The target is a putative pterin-4-alpha-carbinolamine dehydratase from Nonomuraea.

Target sequence: MWTQHDNEIRRTVEAPDFLTAIRIVDEIAVEAERLNHHPDIDIRWRKLHLVLTTHDAGGLTDLDYRLAEIIDGIAAKHGA

Starting nanobody, numbered sequentially rather than by an antibody scheme: QVQLVESGGGPVEAGGSLRLSCAASGRTEGLFAMAWFRQAPGKEREFLSVLYWKIGVISIADSVKGRFTMSRDPAKITVYLQMNGLKPEDTAVYYCAAKDTYSLSDYRRPSGPYDWGQGTQVTVSS

Folding the sequences together gives this model.
């Protein structure tokens, strides 16, 4: 699901359709703003390519893994 | 909050293998991460590996990569440290550690406190 690549973790979320992909992005955005920590999000139709890292730290922190956990919950809620 | 019990330590000959276990109990609903550390006499506690519980990602320190691996049993809420090719310099007390989600209340600071087990002694003879 999430894989580590040097100083970041990555996941692709595949939604059932494009509208659901956008809903997932919107819910992620709410949580990212709450944490003041934001993923890179690349939207390819119903696929979301997500990247997490902590730029200030020059690598991965617990905040990245915490947000990854939250994202997994959001994706699961929407059947992804 | 989380109680941790390590086991599987003991004496081993150089080149040998050991598998350490750490069972978590108590309030495990918020379990965020479980980790292995070690401390040799007169040295600072050294990070070895961490498993982020819900997402399943494992990170292993470069110093032991290739020799040590980490795994889990979700049903027993237990993590393992498989140690192969043991050397006398691996002699240390090995500690299991855990963080829960509630220990991350300050998301802007990456350091949260670990809950620590009692440790298990590994002694590698030459």
């Amino acid at each position: 699901m999430w894989t580590q690549h040097d100083n970041e973790i990555r996941r692709t979320v595949e939604a059932p359709d494009f509208l659901t992909a956008i809903r997932i992005v919107d819910e992620i955005a709410v949580e990212a703003e709450r944490l003041n920590h934001h993923p890179d999000i690349d939207i390819r139709w119903r696929k979301l390519h997500l990247v997490l890292t902590t730029h200030d730290a020059g690598g991965l922190t617990d905040l990245d893994y915490r947000l990854a956990e939250i994202i997994d919950g959001i994706a699961a809620k929407h059947g992804a | 909050q989380v109680q941790l019990v390590e086991s599987g330590g003991g004496p081993v000959e150089a080149g040998g293998s050991l598998r350490l276990s750490c069972a978590a109990s108590g309030r495990t609903e918020g379990l965020f991460a479980m980790a292995w550390f070690r401390q040799a006499p007169g040295k600072e506690r050294e990070f070895l590996s961490v498993l982020y519980w819900k997402i399943g990602v494992i990170s292993i320190a470069d110093s032991v990569k290739g020799r040590f691996t980490m795994s889990r049993d979700p049903a027993k809420i237990t993590v393992y440290l498989q140690m192969n090719g043991l050397k006398p310099e691996d002699t240390a007390v090995y500690y299991c550690a855990a963080k829960d989600t509630y220990s991350l209340s300050d998301y802007r600071r990456p350091s949260g406190p670990y809950d620590w087990g009692q440790g298990t002694q590994v002694t590698v003879s030459s």

All structures and binding effects described here are computed predictions, not measurements.

## Mutant 1

Replacing K with T at position 99 and L with F at position 104, both in the nanobody's CDR3, is predicted to weaken binding greatly. In the starting design, our parent, K99 forms a salt bridge with target D62, and L104 rests against target D62 and R66. Threonine cannot supply that charge, and phenylalanine needs more room. The model cannot place the mutant reliably, so either could be responsible, and the parent stays.

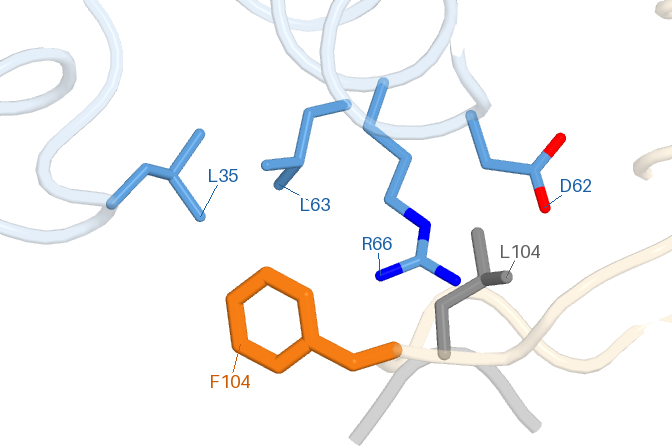
L to F at position 104 near target L35, D62, L63 and R66, with the old side chain gray, the new one orange and target residues blue. Only one of the repeated predictions is pictured each time, with dashes for its possible hydrogen bonds; the text goes by what most predictions agree on, which may be fewer bonds.

## Mutant 2

With Y to R at position 52, in CDR2, and L to F at position 104, the nanobody is far less likely to bind, by the model. The parent's Y52 hydrogen-bonds to target D62 while lying against target Y65. Arginine could pair with an aspartate, but lacks the ring. No dependable complex emerges, and since F104 is present again, we cannot single out R52. Both are dropped.

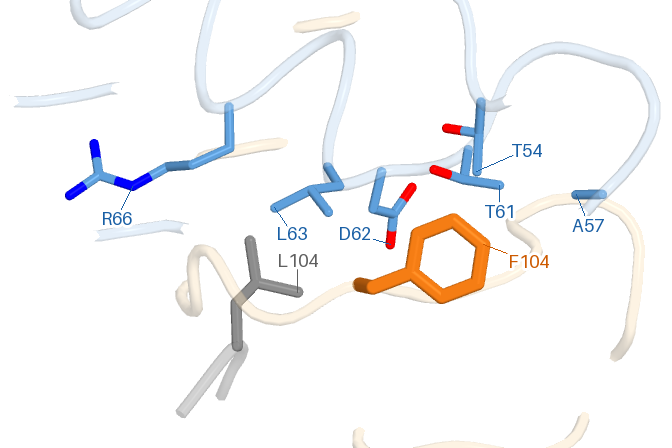
L to F at position 104, laid onto the parent's pose, near target T54, A57, T61, D62, L63 and R66.

## Mutant 3

K to R at position 54, I to L at position 55 and L to G at position 104 are together expected to hurt. R54 actually adds a salt bridge to target E69, and L55 keeps the contacts with target Y65, A68 and E69. But nanobody residues 55 and 57 both lose target W2, and G104 gives up D62 and R66. The lost packing may outweigh the new ion pair. We keep the parent.

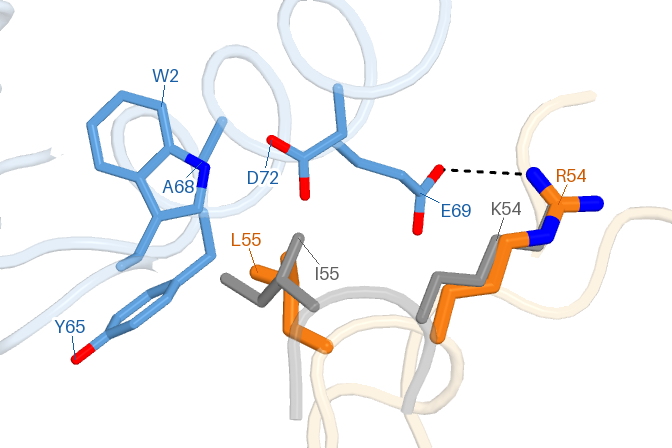
I to L at position 55 and K to R at position 54, with target W2, Y65, A68, E69 and D72.

## Mutant 4

This mutant carries K to H at position 54 and F in place of I at position 55, and is predicted to bind much worse. The parent's K54 lies along target E69, while I55 sits between target W2 and the helix bearing Y65, A68 and E69. Two rigid rings may fit this surface poorly, though there is no trustworthy structure to check. Neither is kept.

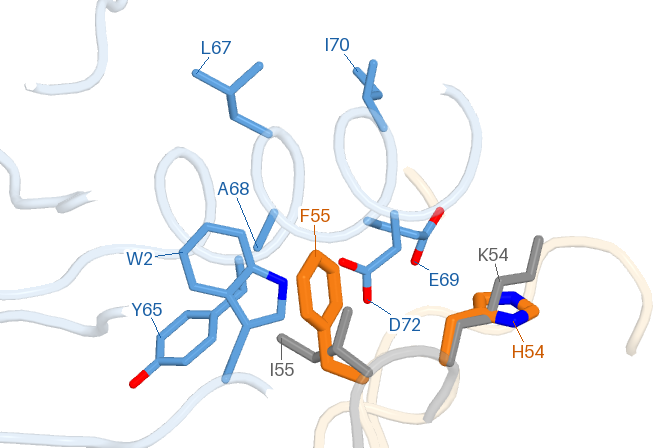
I to F at position 55 and K to H at position 54, laid onto the parent's pose, near target W2, Y65, A68 and E69.

## Mutant 5

F to N at position 32, Y to W at position 52, Y to V at position 107 and P to T at position 110 are predicted to weaken binding sharply. The parent's F32, in CDR1, covers target D62, Y65 and R66, and its Y107 meets target L35 and R66, whereas P110 only brushes D62. Shrinking those aromatics while removing the Y52 hydroxyl plausibly undoes much of the interface. The pose becomes uncertain, and the parent stands.

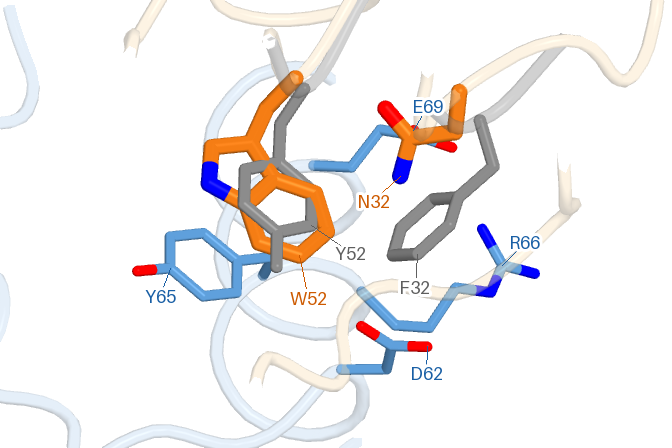
F to N at position 32 and Y to W at position 52, laid onto the parent's pose, with target D62, Y65, R66 and E69.

## Mutant 6

V to L at position 57, paired with R to D at position 108, is expected to help. The longer L57 keeps target W2 and Y65 and reaches I9, on a target strand, so it seems to suit this hydrophobic patch. Nanobody residue 108 makes no lasting contact in either form. Elsewhere, the nanobody's R109 picks up target L63 and its I55 lets go of W2. Credit cannot be divided, and both replacements pass into the new parent.

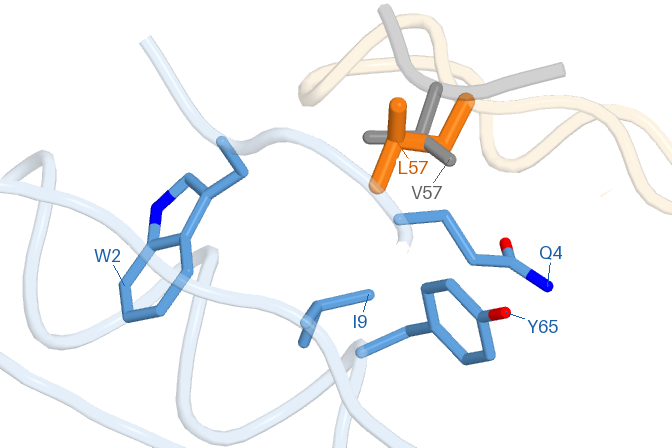
V to L at position 57, with target W2, Q4, I9 and Y65.

## Mutant 7

The model makes binding far less likely after I to L at position 55, L to D at position 104, Y to N at position 107 and P to G at position 110. In this parent, L104 and Y107 only graze the target, but P110 lies against target D62 and L63. Glycine could loosen CDR3, and D104 brings negative charge toward an already acidic surface. L55 is a milder change. Without a credible complex these remain guesses, and we discard the set.

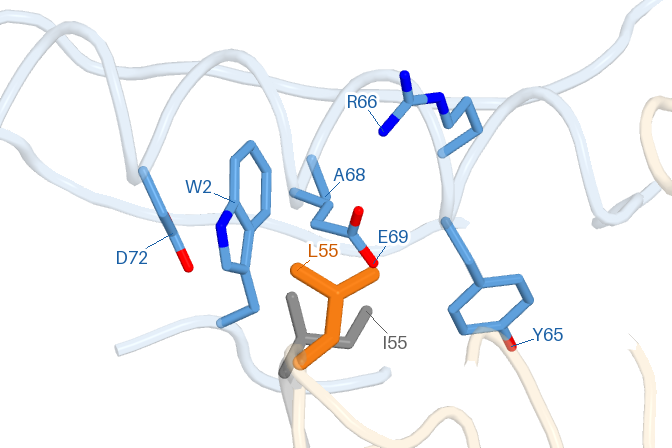
I to L at position 55, laid onto the parent's pose, near target W2, Y65, A68 and E69.

## Mutant 8

F to R at position 32, Y to M at position 52 and D to W at position 106 are expected to hurt badly. The parent's D106 scarcely reaches target R34, so suspicion falls on the loss of the two rings against target D62 and Y65. R32 would also put a positive charge near target R66, and methionine cannot replace the hydroxyl's bond to D62. The mutant finds no convincing orientation and is set aside.

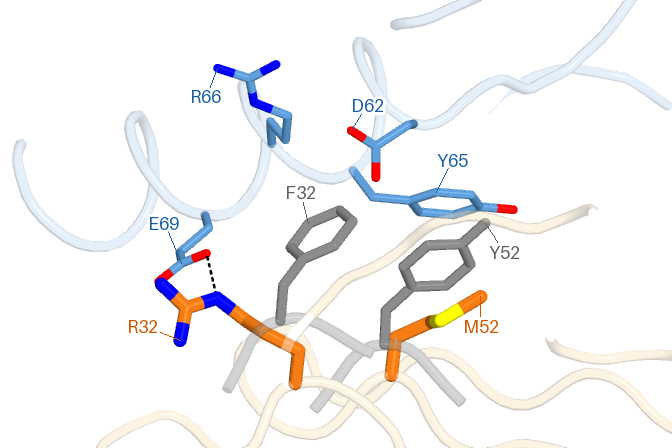
F to R at position 32 and Y to M at position 52, with target D62, Y65, R66 and E69.

## Mutant 9

With F to Y at position 32 and Y to W at position 52, predicted binding is much weaker. Both positions remain aromatic, yet the model cannot settle on a complex. The fit over target D62 and Y65 may leave little room for an extra hydroxyl or a larger ring, or it may depend on the Y52 hydrogen bond. The parent is retained.

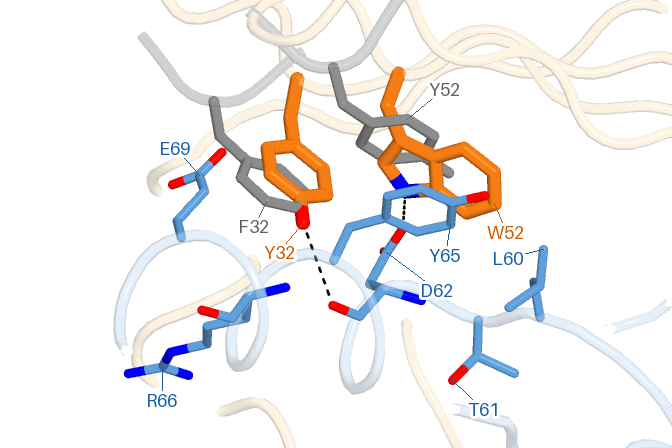
F to Y at position 32 and Y to W at position 52, near target D62, Y65, R66 and E69.

## Mutant 10

I to L at position 55 and I to T at position 58 are predicted to strengthen binding. The contacts do not explain why: L55 meets target Y65, A68 and E69 just as isoleucine does, and nanobody residue 58 only skims target Q4 either way. It does suggest that L55 is not the main liability in mutants 3 and 7. This becomes the parent.

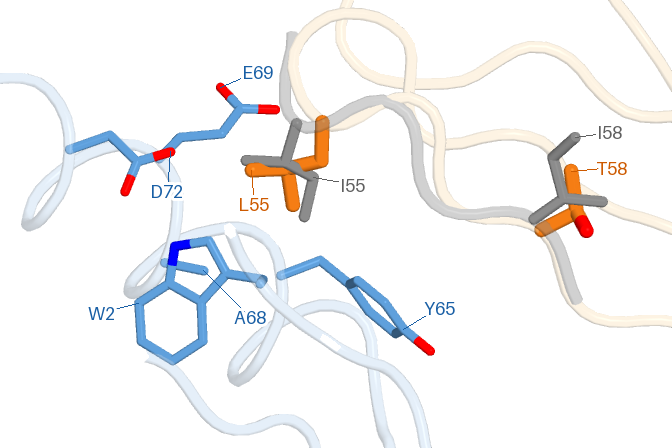
I to L at position 55 and I to T at position 58, with target W2, Y65, A68, E69 and D72.

## Mutant 11

D to L at position 100, Y to P at position 102 and P to D at position 110 give a nanobody predicted to bind better. The pose shifts, and P102 now nestles against target D62 and R66, where the tyrosine has no persistent contact. Along CDR3, the S103 backbone hydrogen-bonds to target D62, L104 gains target L63 and Y107 reaches target T54. Nanobody residues 100 and 110 stay off the target. Proline may shape the loop for this fit, but all three changes come together, and all go forward.

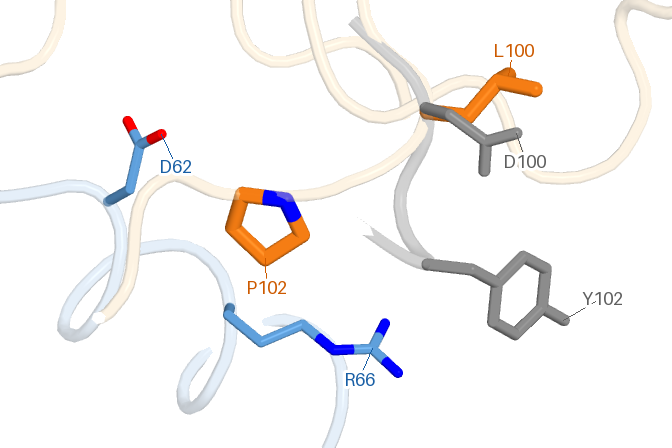
Y to P at position 102 and D to L at position 100, with the parent laid onto the new pose beside target D62 and R66.

## Mutant 12

K to A at position 54, L to N at position 55, L to F at position 104 and Y to R at position 107 are predicted to weaken binding severely. The first two strip hydrophobic surface from the contact around target E69. The others disturb CDR3, where L104 touches target L63 and Y107 spans target T54, A57, T61 and L63. With both loops altered and no reliable placement, the cause is unresolved. The parent carries on.

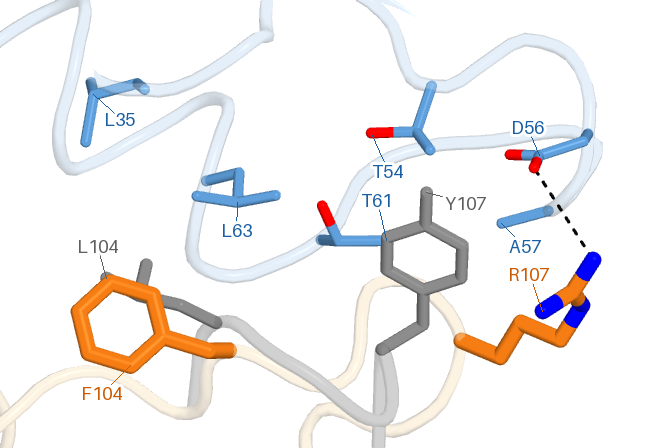
Y to R at position 107 and L to F at position 104, near target T54, A57, T61 and L63.

## Mutant 13

E to D at position 29 and Y to N at position 107 leave predicted binding about the same. Nanobody residue 29 stays clear of the target. N107 gives up the tyrosine's broad contact and only grazes target D56, A57 and T61, so that ring appears dispensable in this parent, despite how much it touches. With nothing gained, neither replacement is adopted.

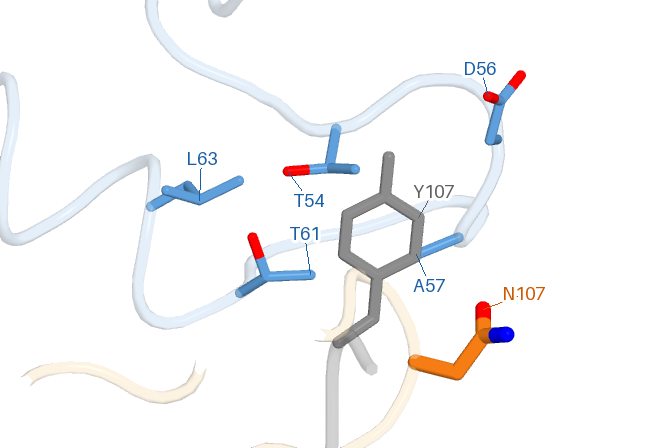
Y to N at position 107, with target T54, D56, A57, T61 and L63.

## Mutant 14

L to H at position 57 with R to Y at position 109 is much less likely to bind, by the model. The parent's L57 lies against target W2 and Y65, where a polar histidine may fit poorly. Its R109 leans on target T61, near the acidic D62, and tyrosine removes a charge that may be useful there. No clear pose tests either idea, and we stay with the parent.

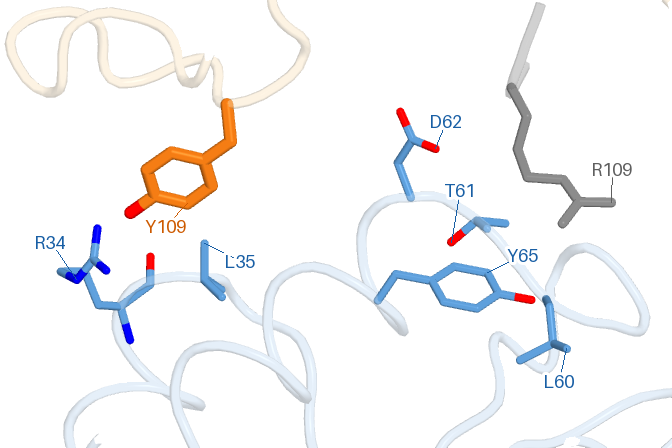
R to Y at position 109, laid onto the parent's pose, near target L60, T61, D62 and Y65.

## Mutant 15

L to R at position 55 and Y to L at position 107 are expected to hurt considerably, and the complex becomes ill defined. Since mutant 13 tolerates losing the Y107 ring, R55 is the likelier cause, although L107 is not tested alone. Target E69 might seem to invite arginine, but the parent's L55 also covers target Y65 and A68, which probably suit a compact hydrophobic group. The parent is unchanged.

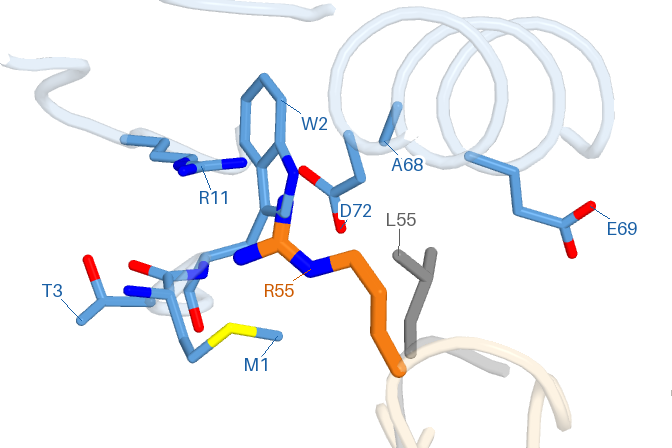
L to R at position 55, laid onto the parent's pose, near target W2, R11, A68, E69 and D72.

## Mutant 16

After S to G at position 59 and R to L at position 109, the nanobody is predicted to bind far worse. The parent's S59 makes only a glancing contact with target Q4, though glycine could make CDR2 more flexible. As in mutant 14, the positive charge beside target T61 disappears and the model loses the pose. That is suggestive, but each case includes a second change. Both replacements are dropped.

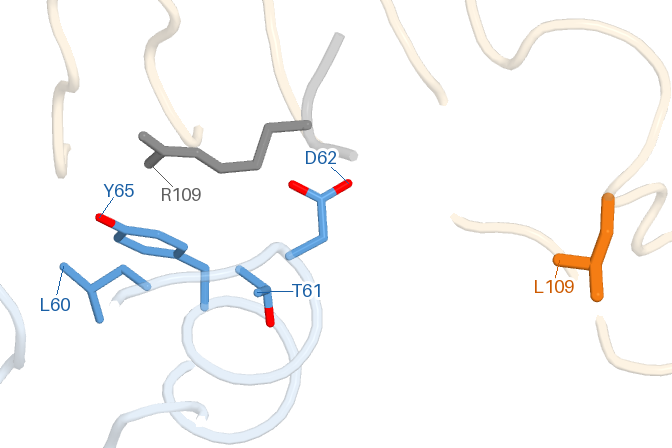
R to L at position 109, laid onto the parent's pose, with target L60, T61, D62 and Y65.

## Mutant 17

T to E at position 101, L to T at position 104, D to P at position 106 and R to K at position 109 are predicted to strengthen binding. Two previously idle positions engage: E101 forms a salt bridge with target R66, and P106 makes a backbone hydrogen bond to target T61 while covering L63, which T104 releases. The nanobody's Y107 trades T61 and L63 for a hydrogen bond and packing with target D56. K109 stays positive, lightly touching target L60 and D62. The new polar bonds plausibly contribute, and the whole set enters the parent.

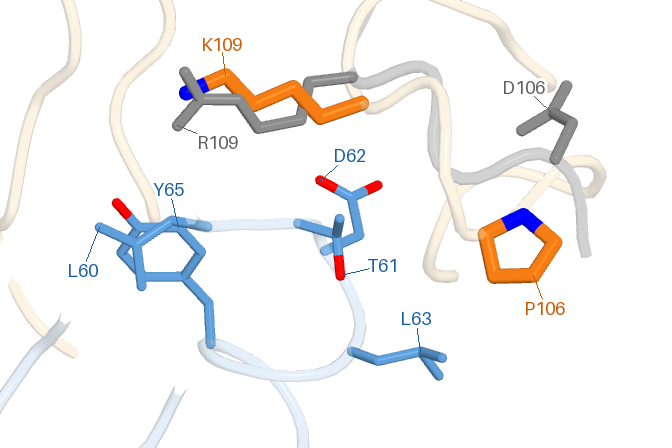
R to K at position 109 and D to P at position 106, with target L60, T61, D62, L63 and Y65.

## Mutant 18

K to R at position 54 and K to Y at position 109 are expected to hurt. As in mutant 3, R54 gains a salt bridge with target E69, but here it also comes close to the like charge of target R66. Y109 settles against target T61, while the nanobody's P106 loses its backbone bond to that residue. Repulsion, the lost bond or the lost charge could each offset the gain, and the parent holds.

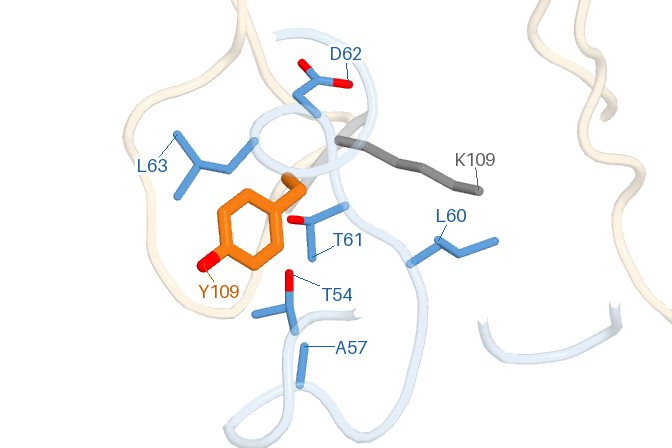
K to Y at position 109, near target L60, T61, D62 and L63.

## Mutant 19

F to N at position 32, Y to F at position 52, E to D at position 101 and S to A at position 103 make binding far less likely, by the model. The parent's Y52 and S103 each offer a hydroxyl to target D62, and both are removed. N32 gives up the ring lying across target D62, Y65, R66 and E69, and the shorter D101 may struggle to reach R66. The model finds no secure placement, and the replacements are left behind.

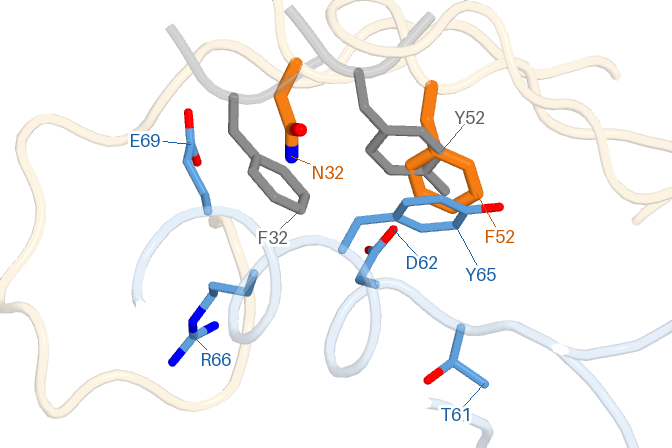
F to N at position 32 and Y to F at position 52, with target T61, D62, Y65, R66 and E69.

## The final design

Mutant 17 is the best overall, and it includes the replacements from mutants 6, 10 and 11. It is predicted to bind far better than the starting nanobody, with a confidently modelled interface.

Final sequence: QVQLVESGGGPVEAGGSLRLSCAASGRTEGLFAMAWFRQAPGKEREFLSVLYWKLGLTSIADSVKGRFTMSRDPAKITVYLQMNGLKPEDTAVYYCAAKLEPSTSPYDKDSGPYDWGQGTQVTVSS

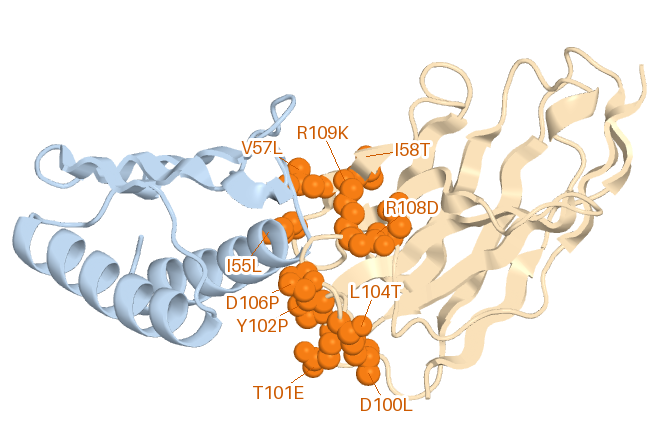
The whole final complex, with the target pale blue, the nanobody pale orange and side chains that differ from the start as orange spheres.

## What the predictions favor

The predictions favor a binder built around the target helix running through D62, Y65, R66 and E69. Target D62 takes a salt bridge from nanobody K99 and hydrogen bonds from Y52 and S103, while target R66 pairs with the acidic E101. The nanobody's F32 and Y52 lay their rings against target Y65, and every mutant that changes either is predicted to bind far worse, even when the replacement is aromatic.

In CDR2, the model prefers aliphatic side chains: leucine at position 55 over target Y65, A68 and E69, and leucine at position 57 against Y65. Lysine at position 54 lies along target E69, and in the final complex the T58 backbone bonds to target Q4. In CDR3, the favored loop sets P102 against target D62 and R66, sets P106 against T61 and L63, and keeps a positive residue at position 109. Its Y107 bonds to target D56, though an earlier parent tolerates asparagine there.

The predictions argue against rings or polar groups at position 55, histidine at 57, phenylalanine at 104, uncharged residues at 109 and arginine at 54, despite its extra salt bridge. Every mutant combines replacements, so these preferences are inferences from patterns, firmest for keeping F32 and Y52 and the hydrogen-bond donors around target D62.